# Designing a minibinder for a CDGSH zinc finger domain

The surface this binder covers combines a strand, several loops and a short helix. It presents positively charged lysines and arginines, a small patch of aromatic and nonpolar side chains, and backbone open to hydrogen bonding. It belongs to an iron-binding zinc finger CDGSH type domain-containing protein from Galeoidea.

Target sequence: MRSQWYCSPATGGKTAVIAARHPFEAELEAAKRYAWCACGYSKKQPFCDGTHKTVPSAPEPLRFKLEEAKKVWLCGCKQTKNPPYCDGTHKEDWIQQAAVYASPPVK

Starting minibinder, 77 residues: SMVSERFVEEAYREAVRILRRNGVKPGSREDIAKGIRAFADNGDEDALWDGLGDESPDMQPILDEIMRRIAEKLRRQ

Structure prediction before any mutation:
């Protein structure tokens, strides 16, 4: 089994775990602050819950706002090349074969 | 930091009171104090948010209230 930890553009060179092998659909509001979990450890996927602070070398969340309300797909595998958004990277065989960290979001 | 330790301590106590009133476990005193200084000195909302210990969307109104209290405190100095 491969290591749970990965370095990728989405993580800024720090390690992350795969939280889900699929993206998360979210209806986001304009001008509201969001913090996308980049580390994969949040209990509130796809959003940060502060858990990254307790994990050595975990990447900080990506904080963002939208100019308008819209439906988006947020990365669950934490390996997207267009963070925080899904770009299809989760479909790669190595992601689909990888161990998933045990805190999938409720939705 | 452009704010006194007294300012930070008072703002910290208010922030913790607001967090607990809303059922949120506060981050560490050091983290919250760091965020308070960054927000008060530079308007760094993200640093304050990070310090509070929970960055889920549910936190938005709580963060907004804490920022309002700090801004009001700054005006009264």
């Amino acid at each position: 089994m491969r290591s749970q930890w990965y370095c990728s553009p989405a993580t800024g060179g720090k390690t992350a775990v795969i939280a889900a092998r699929h993206p998360f659909e979210a209806e986001l509001e304009a001008a509201k602050r969001y913090a996308w979990c980049a580390c994969g450890y949040s209990k509130k996927q796809p959003f940060c819950d502060g858990t990254h602070k307790t994990v050595p070398s975990a990447p900080e969340p990506l904080r963002f706002k939208l100019e308008e309300a819209k439906k988006v797909w947020l990365c669950g595998c934490k390996q997207t090349k267009n963070p925080p958004y899904c770009d299809g990277t989760h479909k790669e065989d190595w992601i689909q074969q990888a161990a998933v960290y045990a805190s999938p979001p409720v939705k | 930091s452009m704010v006194s330790e007294r300012f930070v301590e008072e703002a910290y106590r208010e922030a913790v009171r607001i967090l607990r009133r809303n059922g949120v476990k506060p981050g560490s005193r050091e983290d919250i104090a760091k965020g308070i200084r960054a927000f008060a000195d530079n308007g760094d909302e993200d640093a304050l948010w990070d310090g509070l210990g929970d960055e889920s969307p549910d936190m938005q109104p709580i963060l907004d209230e804490i920022m309002r209290r700090i801004a009001e405190k700054l005006r009264r100095q």

All structures and effects on binding here are computed, so they are plausible guesses rather than measurements. Each variant is compared with the baseline, the best design up to that point, and its edits are dropped unless stated otherwise.

## 1. Q60E

What happens when Gln60, in the binder's helix 4, becomes glutamate?

Result: The edit is predicted to strengthen binding and enters the baseline. Like glutamine, Glu60 rests against target Lys32 and Arg33 and hydrogen-bonds to the Arg33 backbone. It adds a salt bridge to that arginine, a likely source of the gain.

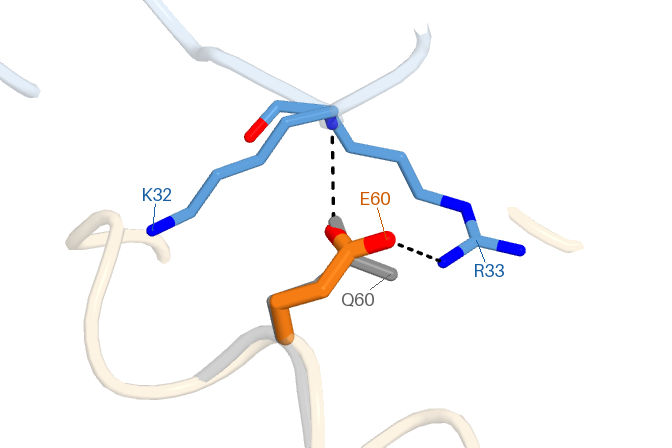
Q60E beside target Lys32 and Arg33, with the old side chain gray, the new one orange and target residues blue. The close-ups each come from a single predicted structure, whose polar contacts are dashed; the text goes by what most predictions agree on, which may be fewer bonds.

## 2. D46P/G53A/E55I

How does the binder fare with proline in helix 3, plus alanine and isoleucine in the following loop?

Result: This combination is computed to be strongly unfavorable, with no reliable placement on the target. In the baseline, Asp46 touches target Arg63, Gly53 grazes target Asp49 and Gly50, and Glu55 forms a salt bridge with Arg63. Proline may distort the helix and isoleucine cannot keep the bridge, but their effects cannot be separated.

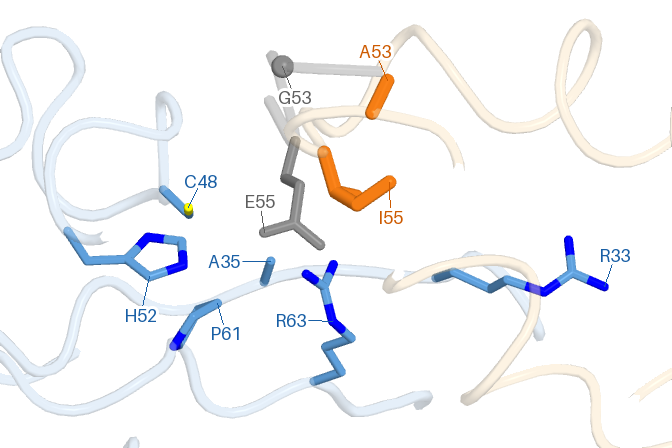
E55I and G53A with target residues including Ala35, Cys48 and Arg63.

## 3. E45S/E60L

What if glutamates in helices 3 and 4 become serine and leucine?

Result: The pair is predicted to weaken binding, and the bound arrangement becomes uncertain. Both glutamates form salt bridges with target Arg33 in the baseline. Neither replacement carries a charge, which may explain the loss.

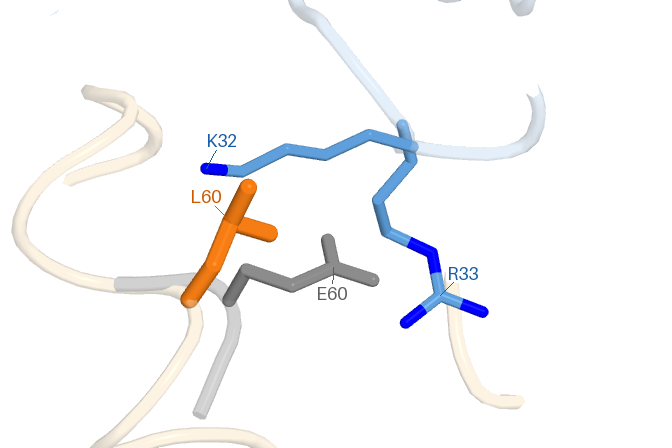
E60L next to target Lys32 and Arg33.

## 4. D54L

What does leucine do in place of the binder's loop residue Asp54?

Result: Binding is predicted to weaken greatly, and no dependable complex emerges. Asp54 makes a salt bridge with target Lys44. Leucine has a similar branched shape but no charge, suggesting that the pairing matters.

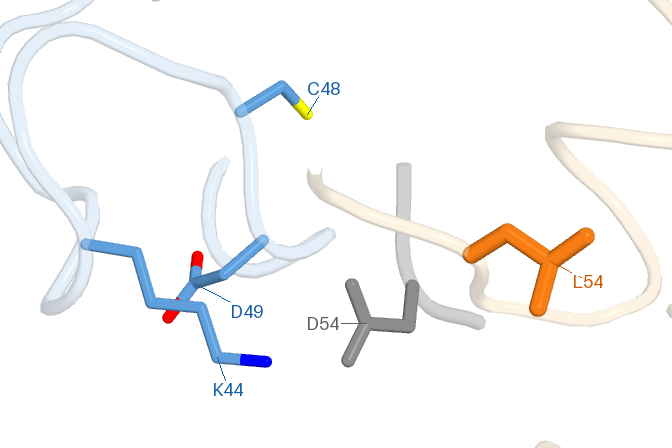
D54L laid onto the earlier design's pose, near target Lys44, Cys48 and Asp49.

## 5. E55Q

Does it matter if the neighboring Glu55 becomes a neutral amide?

Result: Predicted binding is essentially unchanged, so the baseline keeps glutamate. Glu55 lies against target Ala35 and Cys48 and forms a salt bridge with Arg63. Gln55 hydrogen-bonds to Arg63 instead, stays against Cys48 and gains a backbone hydrogen bond with it. The trade appears even.

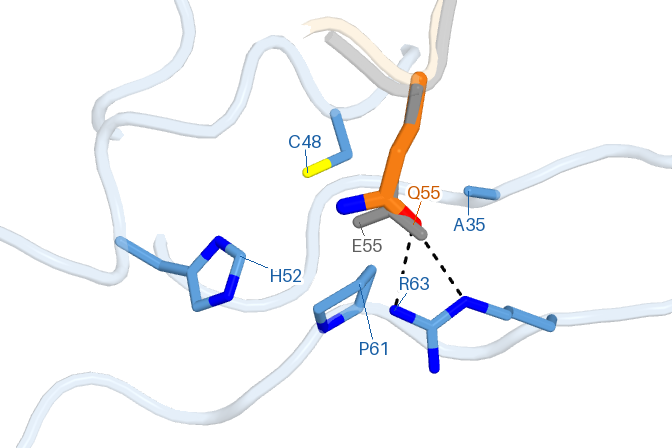
E55Q among target Ala35, Cys48, His52, Pro61 and Arg63.

## 6. D31E/D54E/D64W

What follows from lengthening aspartates in helix 2 and the loop while putting tryptophan in helix 4?

Result: The set is computed to be highly unfavorable, leaving the binder's position unresolved. The original aspartates pair with target Lys53, Lys44 and Arg33, respectively. Tryptophan removes a charge and the longer acids may fit poorly, though no single edit can be blamed.

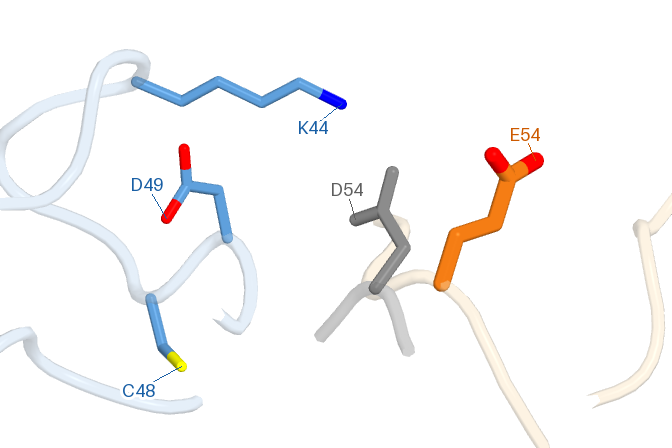
D54E with target Lys44, Cys48 and Asp49.

## 7. W49Y

How does tyrosine compare with Trp49 in the binder's helix 3?

Result: Tyrosine is predicted to weaken binding, and its contacts cannot be reliably assigned. Tryptophan spreads across target Arg33, Tyr34, Ala35 and Arg63, a patch that a single ring probably covers less well.

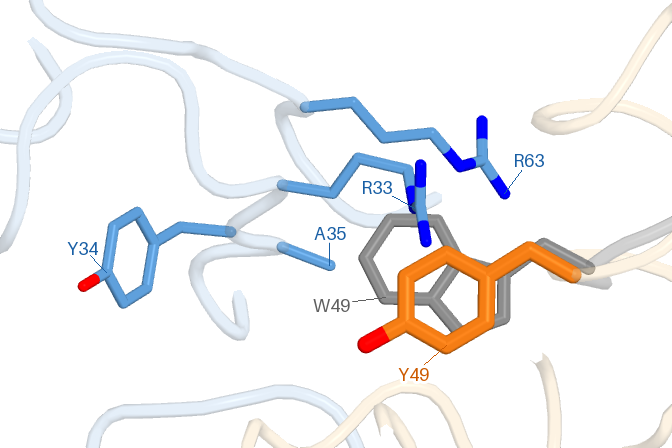
W49Y with target Arg33, Tyr34, Ala35 and Arg63.

## 8. E60N

What if binder position 60 takes the shorter, uncharged asparagine?

Result: The edit is computed to be favorable and is carried forward. Asn60 preserves the contacts with target Lys32 and Arg33, including the bond to the Arg33 backbone, while a further hydrogen bond replaces the salt bridge. Polar geometry may therefore matter more here than charge.

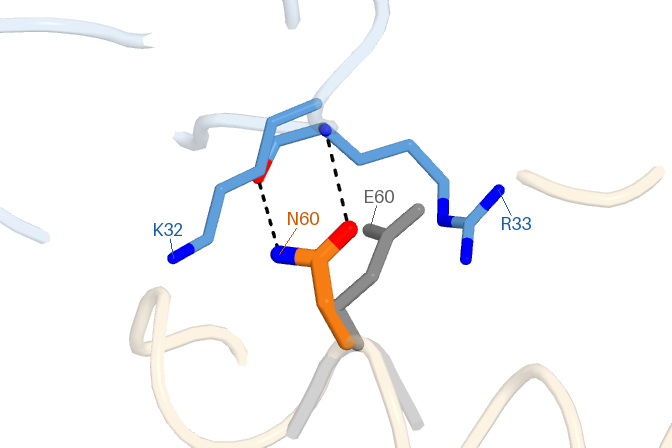
E60N alongside target Lys32 and Arg33.

## 9. G53A/E55Q

How do alanine and glutamine behave together in the binder's loop?

Result: They are predicted to strengthen binding, and both join the baseline. Where glycine only brushes the target, Ala53 makes a backbone-to-backbone hydrogen bond with target Gly50. Gln55 again swaps its salt bridge for hydrogen bonds to target Arg63 and Cys48. Its earlier neutral showing points toward alanine as the cause, although that comparison uses a different baseline.

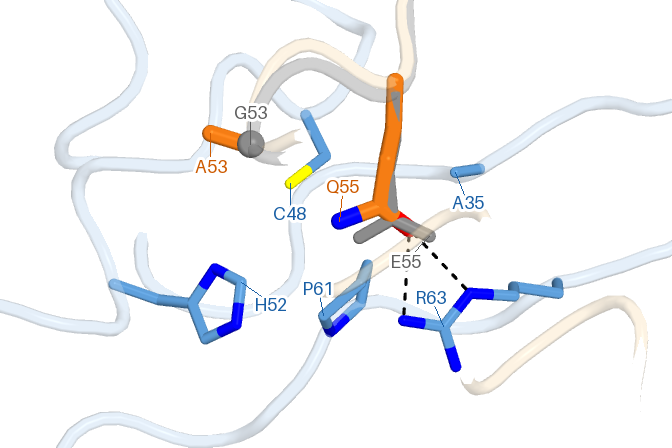
E55Q and G53A with target residues including Cys48, His52 and Arg63.

## 10. D31W/D58E/D64E

What comes of tryptophan in helix 2 and two longer acids in helix 4?

Result: The combination is computed to be favorable and becomes the baseline. Trp31 gives up a salt bridge with target Lys53 to lie against Lys53 and Thr54. Glu64 keeps the bridge to target Arg33, and binder position 58 still has no lasting contact. Elsewhere, binder Asp50 gains a hydrogen bond to target His52, while Asn60 loses one to Arg33. This variant alone cannot divide the credit.

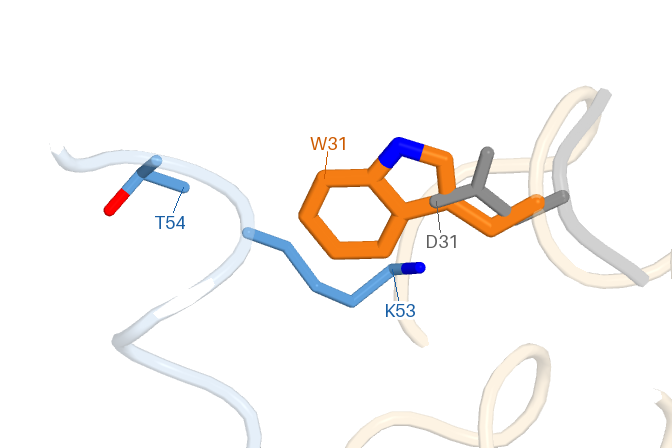
D31W beside target Lys53 and Thr54.

## 11. Q55K/S56Q/L63W

What do lysine and glutamine in the loop, with tryptophan in helix 4, bring?

Result: Together they are predicted to weaken binding sharply. Lys55 keeps its backbone bond to target Cys48 but loses the hydrogen bond to Arg63 and sits near target Lys53, where like charges may repel. Gln56 replaces serine's backbone pairing with bonds to the backbone of target Lys44, Phe47 and Cys48, and Trp63, like leucine, touches target Arg33. Binder Asp46 gains salt bridges, but Trp49 leaves target Tyr34 and Ala35 and Trp31 leaves Thr54, suggesting a poorer overall fit.

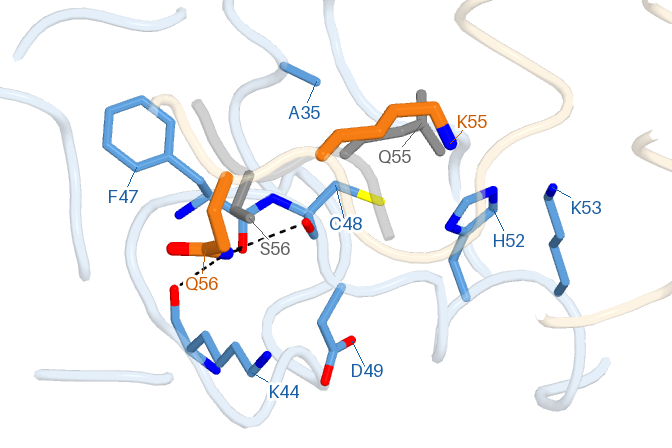
Q55K and S56Q with target residues including Lys44, Phe47, Cys48 and Lys53.

## 12. E45Q/D54F

How does the binder respond to glutamine in helix 3 and phenylalanine in the loop?

Result: The pair is computed to be very unfavorable and yields no trustworthy complex. It removes the acids that pair with target Arg33 and Lys44. The outcome resembles D54L, though E45Q may also contribute.

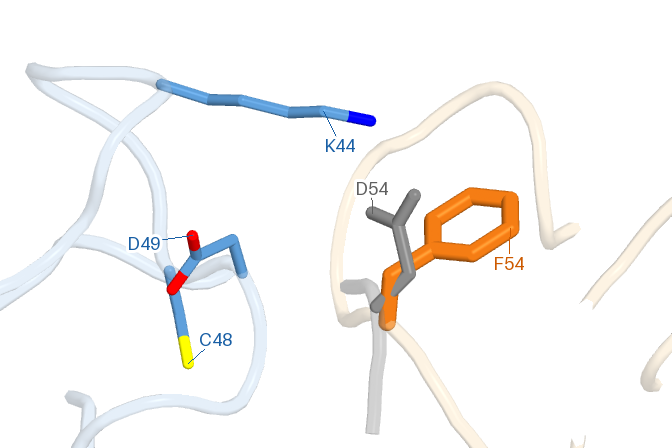
D54F near target Lys44, Cys48 and Asp49.

## 13. D46N

What if Asp46, in the binder's helix 3, becomes its amide?

Result: This edit is predicted to weaken binding greatly, with no clear docking position. Asp46 simply rests against target Arg63, so its contacts do not explain a loss this large. Broader attraction to the nearby arginines is one possibility.

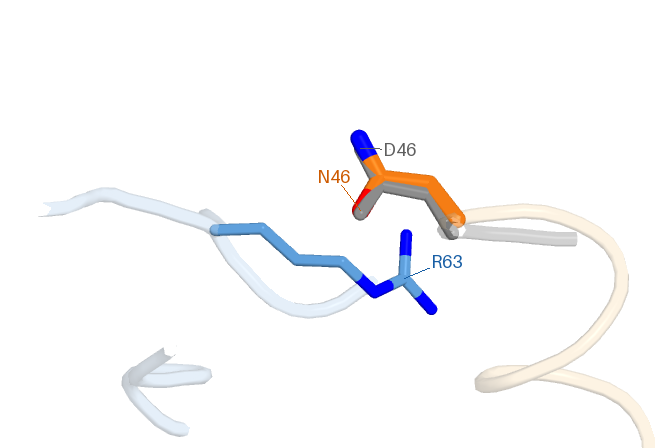
D46N next to target Arg63.

## 14. A53G

What happens when binder loop position 53 returns to glycine?

Result: The reversal is computed to be strongly unfavorable, which isolates the value of alanine. The backbone bond to target Gly50 survives, so it cannot be the explanation. However, binder Trp31 loses target Thr54, and binder Asp50 trades its bond to His52 for a backbone hydrogen bond with target Lys53. Alanine, being less flexible, may hold this region in place.

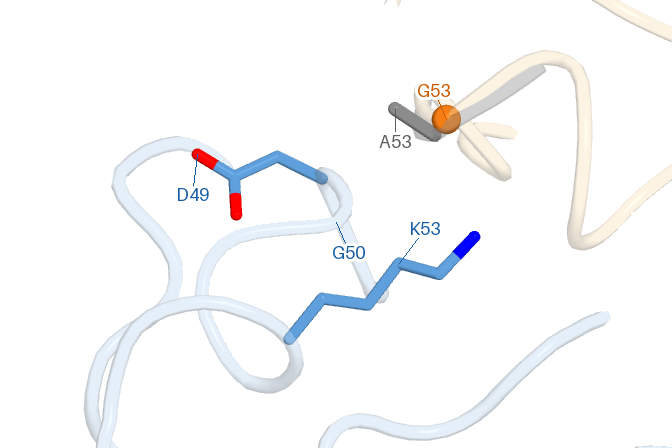
A53G with target Asp49, Gly50 and Lys53.

## 15. N60I

How does isoleucine compare with asparagine at position 60 of helix 4?

Result: Binding is predicted to weaken severely, and the binder cannot be placed with confidence. Isoleucine's side chain cannot reproduce the hydrogen bond to the backbone of target Arg33. Glutamine, glutamate and asparagine all make it, suggesting a need for a polar group.

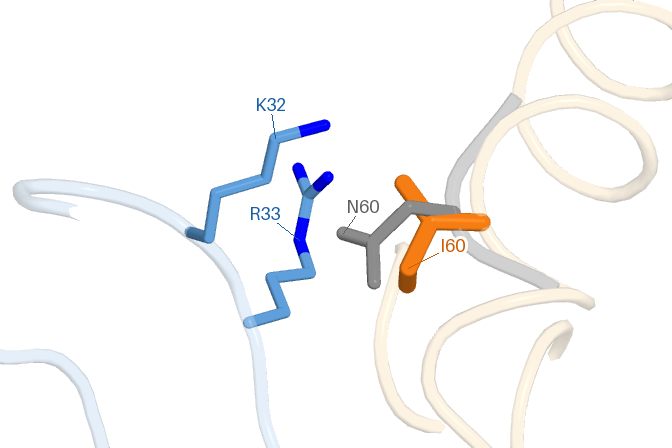
N60I beside target Lys32 and Arg33.

## 16. D46N/D50S/E64K

What if two acids in helix 3 turn neutral and one in helix 4 turns positive?

Result: These edits are computed to be highly unfavorable, with no settled binding mode. In the baseline, Asp46 touches target Arg63, Asp50 engages target His52, Lys53 and Arg63, and Glu64 pairs with target Arg33. Lost charge complementarity is plausible, but D46N is already costly alone, so the other effects remain uncertain.

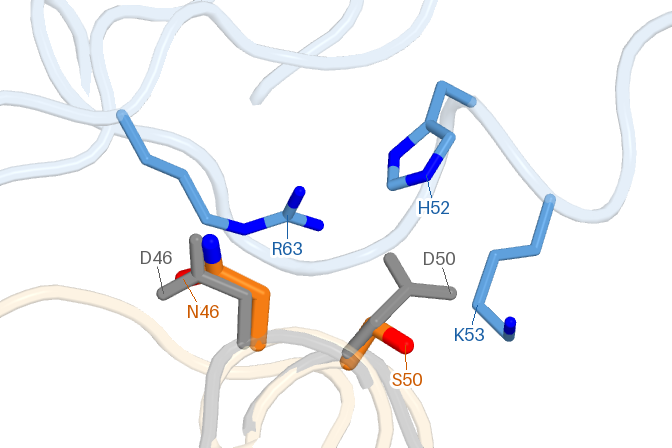
D50S and D46N laid onto the earlier design's pose, with target His52, Lys53 and Arg63.

## 17. W31E

What does glutamate do in place of Trp31 in the binder's helix 2?

Result: It is predicted to weaken binding. A salt bridge with target Lys53 replaces the ring's contact with Lys53 and Thr54, and binder Asp50 again loses its bond to target His52. Broad contact seems to suit this spot better than a charge pair.

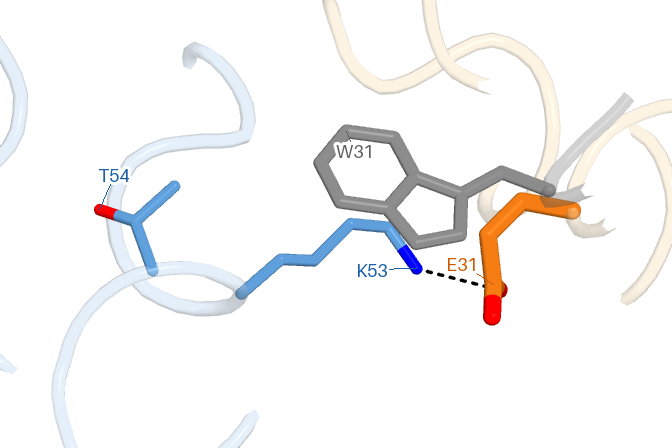
W31E near target Lys53 and Thr54.

## 18. S56Y

What is the effect of tyrosine at the binder's loop position 56?

Result: The edit is computed to be very unfavorable, and the complex becomes uncertain. Ser56 pairs its backbone with that of target Cys48, a close approach that a bulky ring may obstruct.

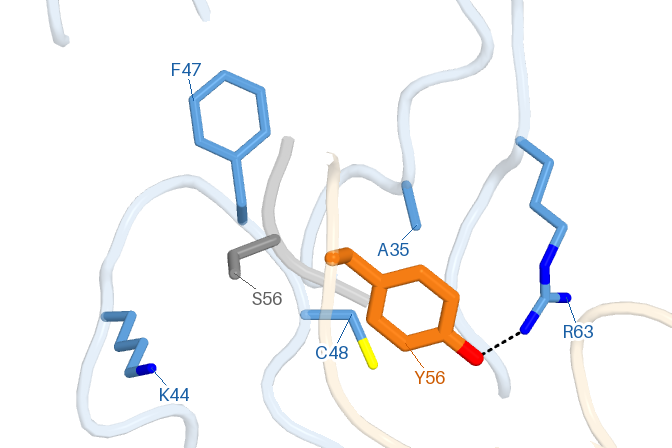
S56Y with target Ala35, Lys44, Phe47, Cys48 and Arg63.

## The best design and what the predictions favor

Variant 10 is the best overall, with predicted binding far stronger than at the start. It carries D31W/G53A/E55Q/D58E/Q60N/D64E.

Final sequence: SMVSERFVEEAYREAVRILRRNGVKPGSREWIAKGIRAFADNGDEDALWDGLADQSPEMNPILEEIMRRIAEKLRRQ

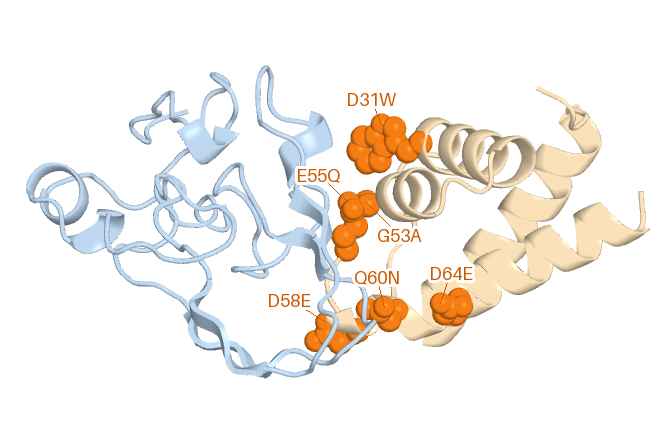
The whole final complex, with the target pale blue, the binder pale orange and side chains that differ from the start as orange spheres.

The predictions favor an acidic binder face against this basic surface. Binder Asp54 pairs with target Lys44, Asp50 with target Lys53 and Arg63, and Glu45 and Glu64 with target Arg33, while Asp46 lies against Arg63. Single edits support the aspartates at 46 and 54; the other acids are tested only in combinations.

Tryptophan is favored at binder position 49, over target Arg33, Tyr34 and Ala35, and at 31, over target Lys53 and Thr54. Binder Pro57, against target Tyr34 and Phe47, and Leu63, against target Arg33, add further packing. Position 60 prefers a polar side chain that bonds to the Arg33 backbone, with asparagine the best of those tried.

The binder's loop bonds to the backbone of target Cys48 and Gly50. It does best with alanine at 53, glutamine at 55 (glutamate does about as well on an earlier baseline) and the small serine at 56. The predictions argue against glycine at 53, hydrophobic residues at 54 or 60, bulk at 56, neutralizing Asp46 and, more tentatively, adding positive charge beside the target's lysines and arginines.